# A helical minibinder against an Anaerolineae phosphatase

We began with a minibinder of 65 residues, folded into three helices, with the middle one lying across a largely helical face of its target. That target was the DSP-PTPase phosphatase fused to NAD+ kinase domain-containing protein from Anaerolineae, possibly just one domain of it.

Starting binder: MRFEELTEENRESLRRFVELAREELRKGEPPENLEFVQFVLRALVIGGKLTPEEAREIVDSIFRN

Target: MVDFYPVDVHQIEHFKQIREGLAIGGQPTTQQLQQLIAEGVEVVLQLHVDEAPYSINGERYELSQLGVVHLSMNVVLHQPTQSDLWHFFDFMDVYQGKNMFVHCADGFCASSMVALYLIAREGRSLDEARQMVLPGWHPSTAWLQLLDEMVPHSLS

Here is the predicted structure of the unmutated complex.
């Protein structure tokens, strides 16, 4: 007997469908990843943090067998650099219009990084975005250095 | 400032979070709202909604007495 067995993607840790074409969460199982693809996901962006050991090669291999784009980037928890944010926004902009799943190990980084994008590109309310920035995840308090990096004429 | 490039809701919310951040500093409380304001300002600068100079002025205003 051939069973149809829909795997419940909402069991992915911190899973949320943000809007049509964009979902976030923690690390899916192989079966959950296959179900996301069956539901139309075309691009998977995998976010790494220094303390999150997981198999990048395994997920990349599975997705390549299914013809799904796999992107990955390393993000330091609580201290995304300006370069990290530019790189993340570039990924999101390049694949705009594609059905995307953005994930990390537990969903905290994915939720927070996507909140930044929604504020900047989609006008998401700050009160809603605050709820996506999970407890204990926030940029470094070294704001003076951050401001120096943001000023276009800081050289000379 | 280029506040007109934000939604009206987000302009009002940002002002509210800025005031909460000022209150945190005044009271010596953990700077949770200051950190969220910095998070938001970085997103807005990268997204082209604010210039770095405008973001710096907002942060500087939080520290003024």
């Amino acid at each position: 007997m051939v069973d149809f067995y829909p795997v419940d993607v909402h069991q992915i840790e911190h899973f949320k469908q943000i809007r049509e074409g964009l979902a976030i969460g923690g690390q899916p199982t192989t079966q959950q990843l296959q179900q996301l693809i069956a539901e139309g996901v075309e691009v998977v962006l995998q976010l790494h943090v220094d303390e999150a050991p997981y198999s990048i090669n395994g997920e990349r291999y599975e997705l390549s067998q299914l013809g799904v784009v796999h992107l990955s980037m390393n993000v330091v928890l609580h201290q995304p650099t300006q370069s990290d944010l530019w790189h993340f926004f570039d990924f999101m902009d390049v694949y705009q219009g594609k059905n995307m799943f953005v994930h990390c190990a537990d969903g905290f980084c994915a939720s927070s990084m996507v909140a930044l994008y929604l504020i900047a590109r989609e006008g998401r309310s700050l009160d809603e975005a605050r709820q996506m920035v999970l407890p204990g995840w926030h940029p470094s308090t070294a704001w003076l250095q951050l401001l120096d990096e943001m000023v276009p004429h800081s050289l000379s | 400032m280029r506040f007109e490039e934000l939604t009206e809701e987000n302009r009002e919310s940002l002002r509210r979070f800025v005031e909460l951040a000022r209150e945190e500093l005044r009271k010596g409380e953990p700077p949770e709202n200051l950190e969220f304001v910095q998070f938001v300002l970085r997103a807005l600068v990268i997204g082209g909604k604010l210039t770095p100079e405008e973001a710096r002025e907002i942060v500087d205003s939080i520290f003024r007495n």

Every structure here was modelled, and every effect on binding was predicted from those models rather than measured.

The binder's middle helix laid Phe36, Phe39, Val40, Ala43 and Leu44 on a hydrophobic surface that included the target's Leu116, Ile119 and Leu126. Helix 1 met the target around Leu126 and Asp127, and helix 3 reached its Asp148 and Met150. A script chose the swaps, making each on the best design so far, which we will call the incumbent.

## 1. Position 46

Phenylalanine in place of the binder's Ile46 was expected to leave affinity about the same. From helix 2, isoleucine rested against the target's Leu85, Trp86 and Phe89. The ring kept those partners and added Gln82, but this hydrophobic patch apparently had no need of extra bulk.

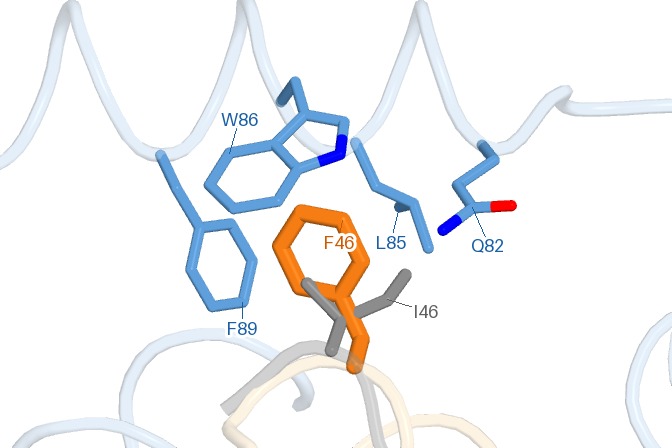
Phenylalanine (orange) in place of the binder's Ile46 (gray), with the target's Gln82, Leu85, Trp86 and Phe89 in blue. Dashes in these pictures mark polar contacts in a single prediction; the description keeps to bonds found in a majority of the models.

## 2. Positions 44 and 49

With phenylalanine in place of Leu44 and tyrosine in place of Lys49, the binder's expected affinity was reduced. Position 44, on helix 2, still met the target's Ile119, while position 49, in the following loop, still only grazed its Ala120. The rings gained no partners, and the binder's Phe39 lost the target's Val133.

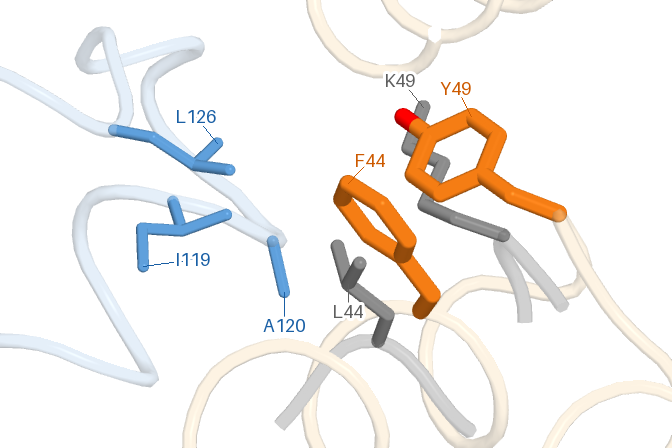
Phenylalanine and tyrosine in place of Leu44 and Lys49, with the target's Ile119, Ala120 and Leu126.

## 3. Positions 32 and 52

Next the binder took tyrosine in place of Glu32 and lysine in place of Pro52, a pair expected to reduce affinity sharply. Glu32, on helix 2, had only brushed the target's Arg130, whereas Pro52, on helix 3, had nestled against its Met150, Val151 and Pro152. A charge may have suited that nonpolar spot poorly, but the variant could not be placed reliably, and neither swap was tried alone.

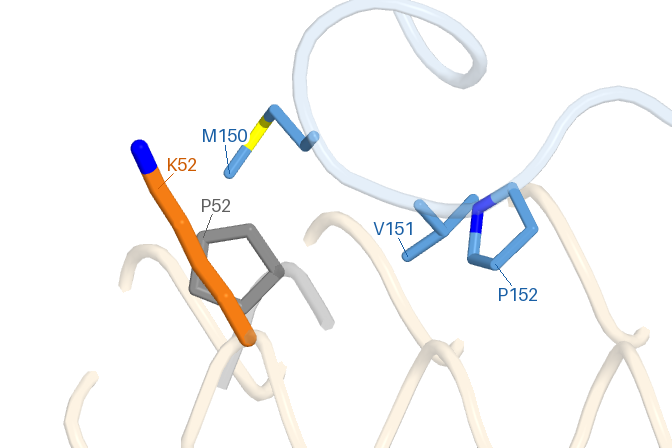
Lysine in place of Pro52, with the target's Met150, Val151 and Pro152.

## 4. Positions 17 and 45

Aspartate in place of the binder's Phe17, with phenylalanine in place of Val45, was expected to reduce affinity greatly. Phe17, on helix 1, had covered the target's Leu126, and Val45, on helix 2, had touched its Met150. No dependable binding arrangement emerged. Burying a carboxylate or crowding in a ring could each have been responsible.

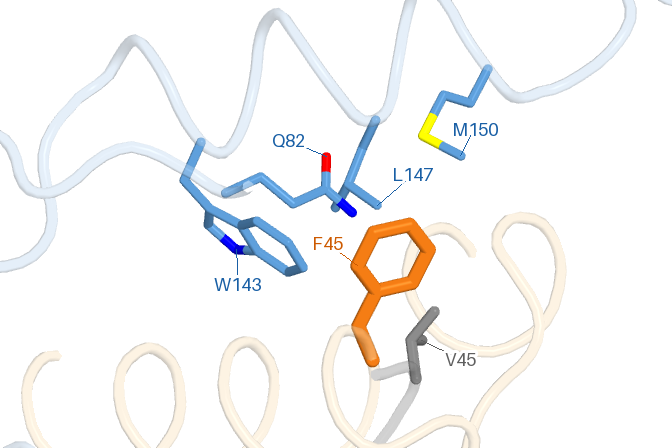
Phenylalanine in place of Val45, with the target's Gln82, Trp143, Leu147 and Met150.

## 5. Position 46

What about valine in place of the binder's Ile46? Expected affinity hardly moved. The smaller side chain retained the target's Leu85, Trp86 and Phe89 and picked up Gln82. Taken with the phenylalanine result, this suggested a patch tolerant of hydrophobic side chains of several sizes.

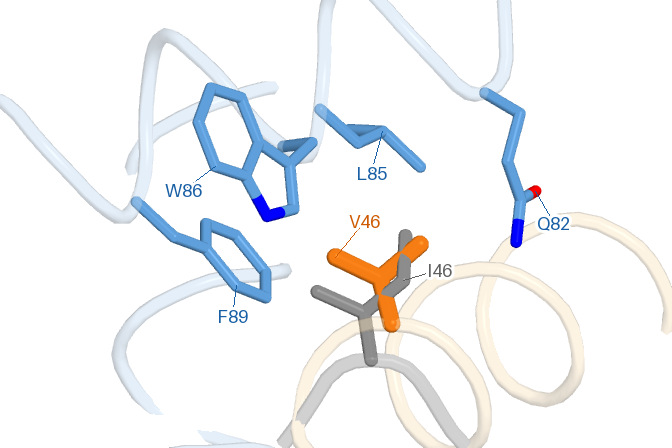
Valine in place of Ile46, with the target's Gln82, Leu85, Trp86 and Phe89.

## 6. Positions 55 and 63

On the binder's third helix, isoleucine in place of Ala55 and histidine in place of Phe63 were together expected to reduce affinity. Neither position consistently touched the target, before or after. Yet the binder shifted, and its Arg56 lost a salt bridge to the target's Asp148, among other losses. The swaps may have disturbed the binder's own packing.

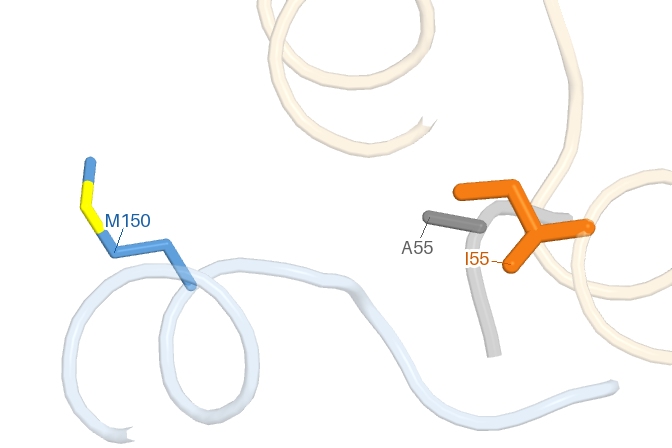
Isoleucine in place of Ala55, with the target's Met150.

## 7. Positions 43 and 53

This trial gave the binder tryptophan in place of Ala43 and phenylalanine in place of Glu53, and it was expected to reduce affinity. On helix 2, alanine had touched the target's Leu116, and tryptophan also reached Pro80 and Leu85. But the binder moved, and its Ile46 lost the target's Phe89. On helix 3, position 53 gave up its faint contact with the target's Val151 and Pro152.

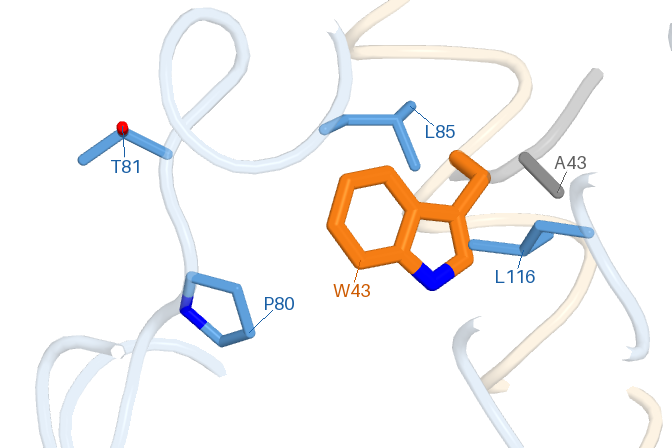
Tryptophan in place of Ala43, with the target's Pro80, Thr81, Leu85 and Leu116.

## 8. Position 7

Lysine in place of Thr7, in a binder loop, was expected to reduce affinity. Threonine had no lasting contact with the target, and lysine merely skimmed the target's Glu122 and Gly123, forming no salt bridge. The contacts did not explain the decline.

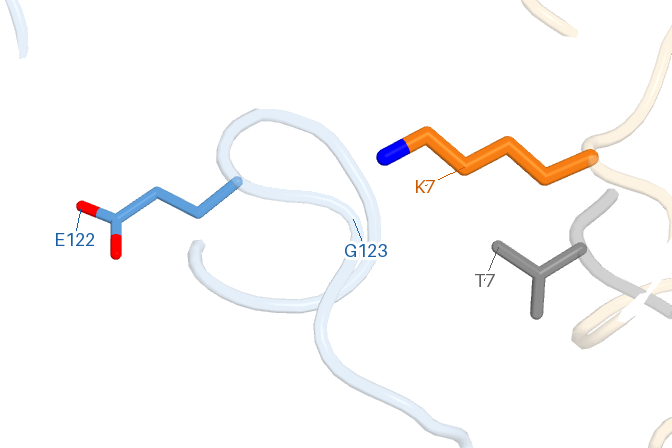
Lysine in place of Thr7, with the target's Glu122 and Gly123.

## 9. Position 43

Tried alone, tryptophan in place of the binder's Ala43 was expected to reduce affinity. The indole kept the target's Leu116 and gained Leu85, but its neighbours paid. The binder's Arg42 lost that same Leu85, and its Ile46 lost the target's Trp86 and Phe89. A small residue here probably let the middle helix lie close.

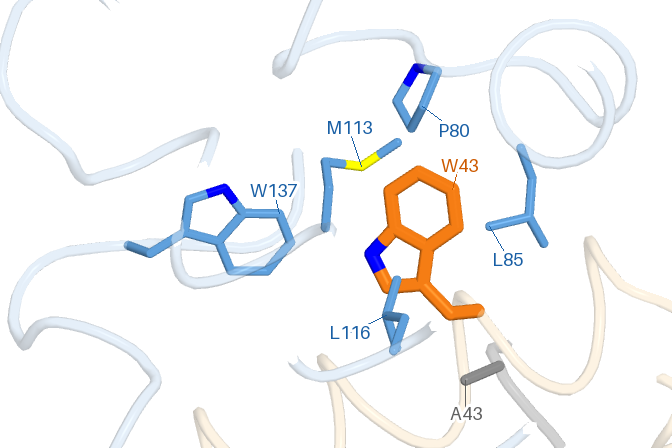
Tryptophan in place of Ala43, with the target's Pro80, Leu85, Met113, Leu116 and Trp137.

## 10. Position 49

With arginine in place of the binder's Lys49, expected affinity was reduced. Where lysine had grazed the target's Ala120, arginine leaned on it and hydrogen-bonded to its backbone. Elsewhere, however, the binder's Glu35 lost its hydrogen bond to the target's His138, and contacts with the target's Asp148 and Met150 disappeared from helix 3. Those losses may have outweighed the local gain.

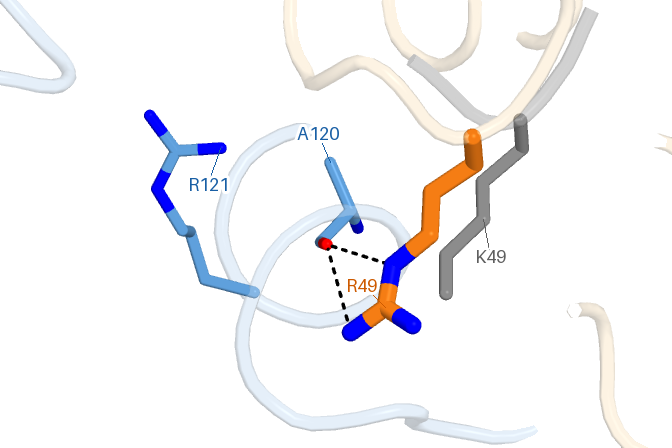
Arginine in place of Lys49, with the target's Ala120 and Arg121.

## 11. Positions 41 and 44

Phenylalanine in place of Leu41 and serine in place of Leu44, both on the binder's middle helix, were expected to reduce affinity severely. Leu41 had made no stable contact with the target, while Leu44 had rested on the target's Ile119. The variant's placement was uncertain. Serine may have removed useful hydrophobic cover, or the ring may have strained the fold.

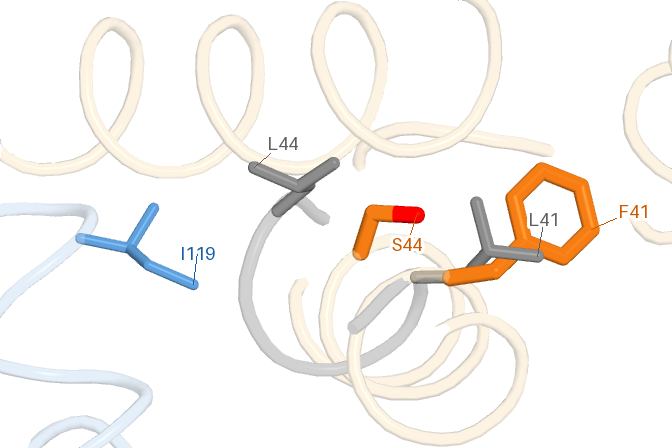
Serine in place of Leu44 and phenylalanine in place of Leu41, with the target's Ile119.

## 12. Position 35

Aspartate in place of the binder's Glu35 was expected to enhance affinity greatly. This helix 2 residue kept its charge and its hydrogen bond to the target's His138 and, one methylene shorter, also lay against Pro139. The binder's Gln38 reached that proline too, and its Phe39 traded the target's Val133 for Pro80. The shorter acid plausibly fitted this target loop more snugly. This variant replaced the starting design as the incumbent.

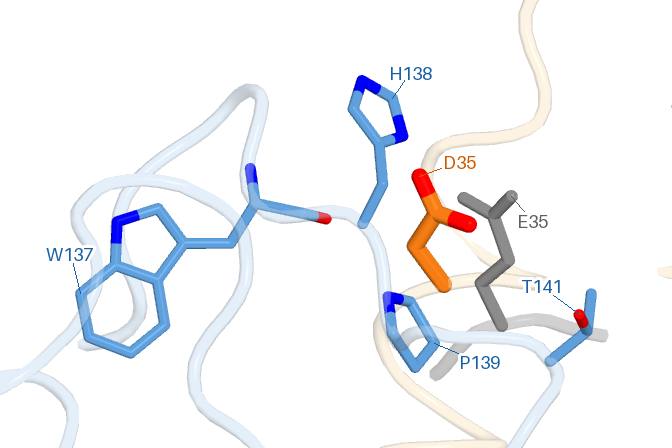
Aspartate in place of Glu35, with the target's Trp137, His138, Pro139 and Thr141.

## 13. Positions 42 and 46

Then came tyrosine in place of Arg42 and methionine in place of Ile46, binder swaps jointly expected to enhance affinity. In the incumbent, Arg42 had reached from helix 2 to hydrogen-bond with the target's Pro80 backbone and Gln82. Tyrosine gave up those bonds, kept the target's Leu85 and Trp143, and added Leu146, Leu147 and Met150, a nonpolar surface likely to suit a ring. Methionine retained the target's Leu85, Trp86 and Phe89 but left Gln82. Both swaps were carried forward, though neither could be credited separately.

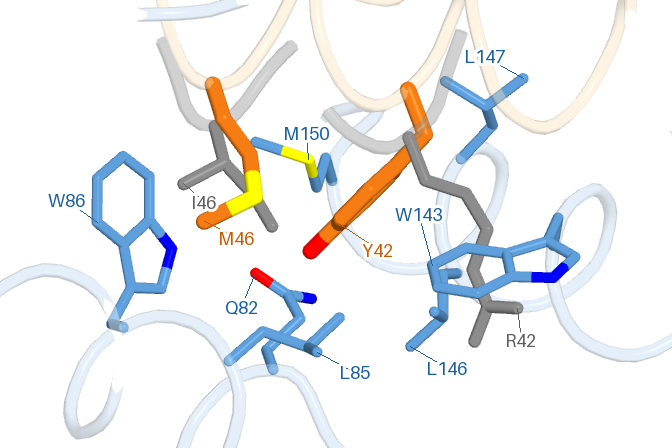
Tyrosine and methionine in place of Arg42 and Ile46, with target residues including Leu85, Trp86, Trp143, Leu146 and Met150.

## 14. Position 10

On the binder's first helix, glutamine in place of Asn10 was expected to reduce affinity sharply. Asparagine had hydrogen-bonded to the target's backbone at Gly123, Arg124 and Leu126. Glutamine kept the Arg124 bond and found one to the target's Ile119, but lost the others and no longer leaned on Leu126. The backbone geometry here seemed to favor the shorter amide.

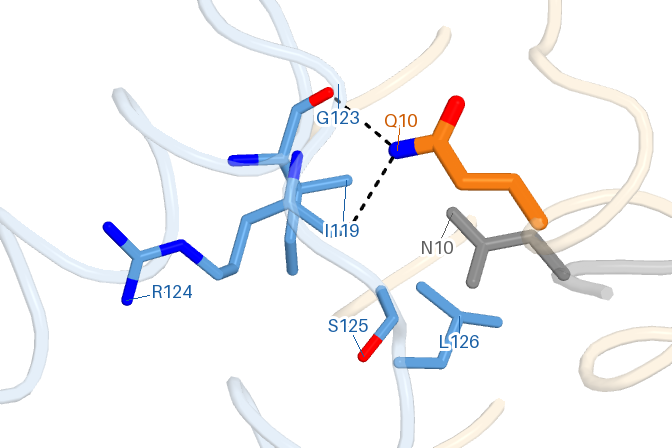
Glutamine in place of Asn10, with the target's Ile119, Gly123, Arg124, Ser125 and Leu126.

## 15. Position 38

Isoleucine in place of the binder's Gln38 was expected to enhance affinity. From helix 2, glutamine had made only glancing contact with the target's Ser140, Trp143, Leu144 and Leu147. Isoleucine settled against the first three, probably extending the hydrophobic surface beside the binder's Tyr42. The binder's Asp35 also gained a hydrogen bond to the backbone of the target's Ser140. This became the incumbent.

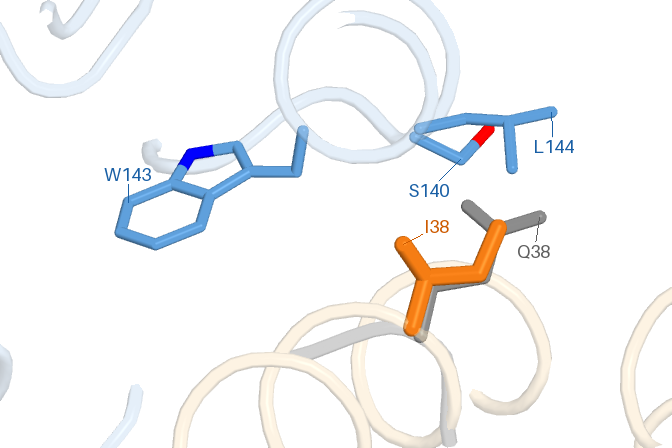
Isoleucine in place of Gln38, with the target's Ser140, Trp143 and Leu144.

## 16. Position 59

Tryptophan in place of Val59, on the binder's third helix, left expected affinity essentially unchanged. Either side chain touched the target's Leu144, and the larger one found no further partner, so the incumbent stayed.

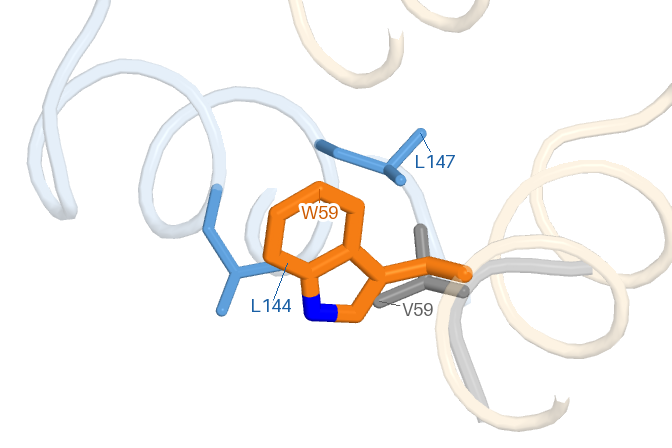
Tryptophan in place of Val59, with the target's Leu144 and Leu147.

## What this target wanted

The best design carried Asp35, Ile38, Tyr42 and Met46, all on the middle helix, and together these swaps were expected to enhance affinity greatly over the start.

Its sequence: MRFEELTEENRESLRRFVELAREELRKGEPPENLDFVIFVLYALVMGGKLTPEEAREIVDSIFRN

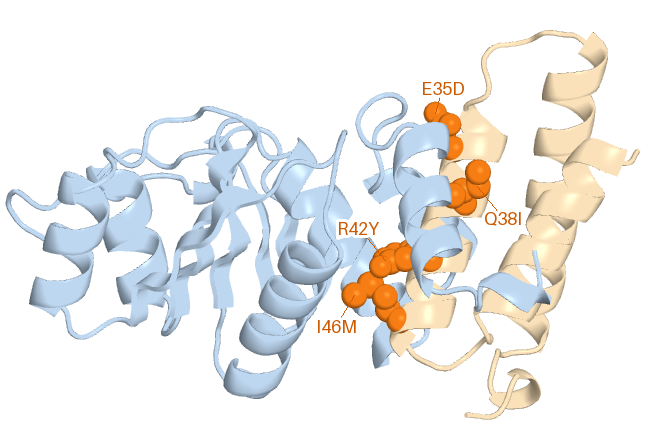
The whole final complex, with the target in pale blue, the binder in pale orange and the changed side chains as orange spheres.

The predictions favored a hydrophobic middle helix. Its Phe36 and Phe39 covered the target around Val133, its branched Ile38 and aromatic Tyr42 met the target around Trp143, and position 46 accepted several nonpolar side chains. On the flanking helices, Phe17 and Pro52 added nonpolar contacts, though neither was tested alone.

At the edges, they favored short polar side chains, with the binder's Asn10 against the target's backbone and its Asp35 beside the target's Pro139 and Ser140. The binder's Arg16 and Arg56, never swapped, supplied salt bridges to the target's Asp127 and Asp148.

They disfavored longer side chains at binder positions 10 and 35, bulk at 43, and paired swaps that put a polar or charged residue onto a hydrophobic contact. Above all, they favored new contacts that left the binder's existing fit largely intact.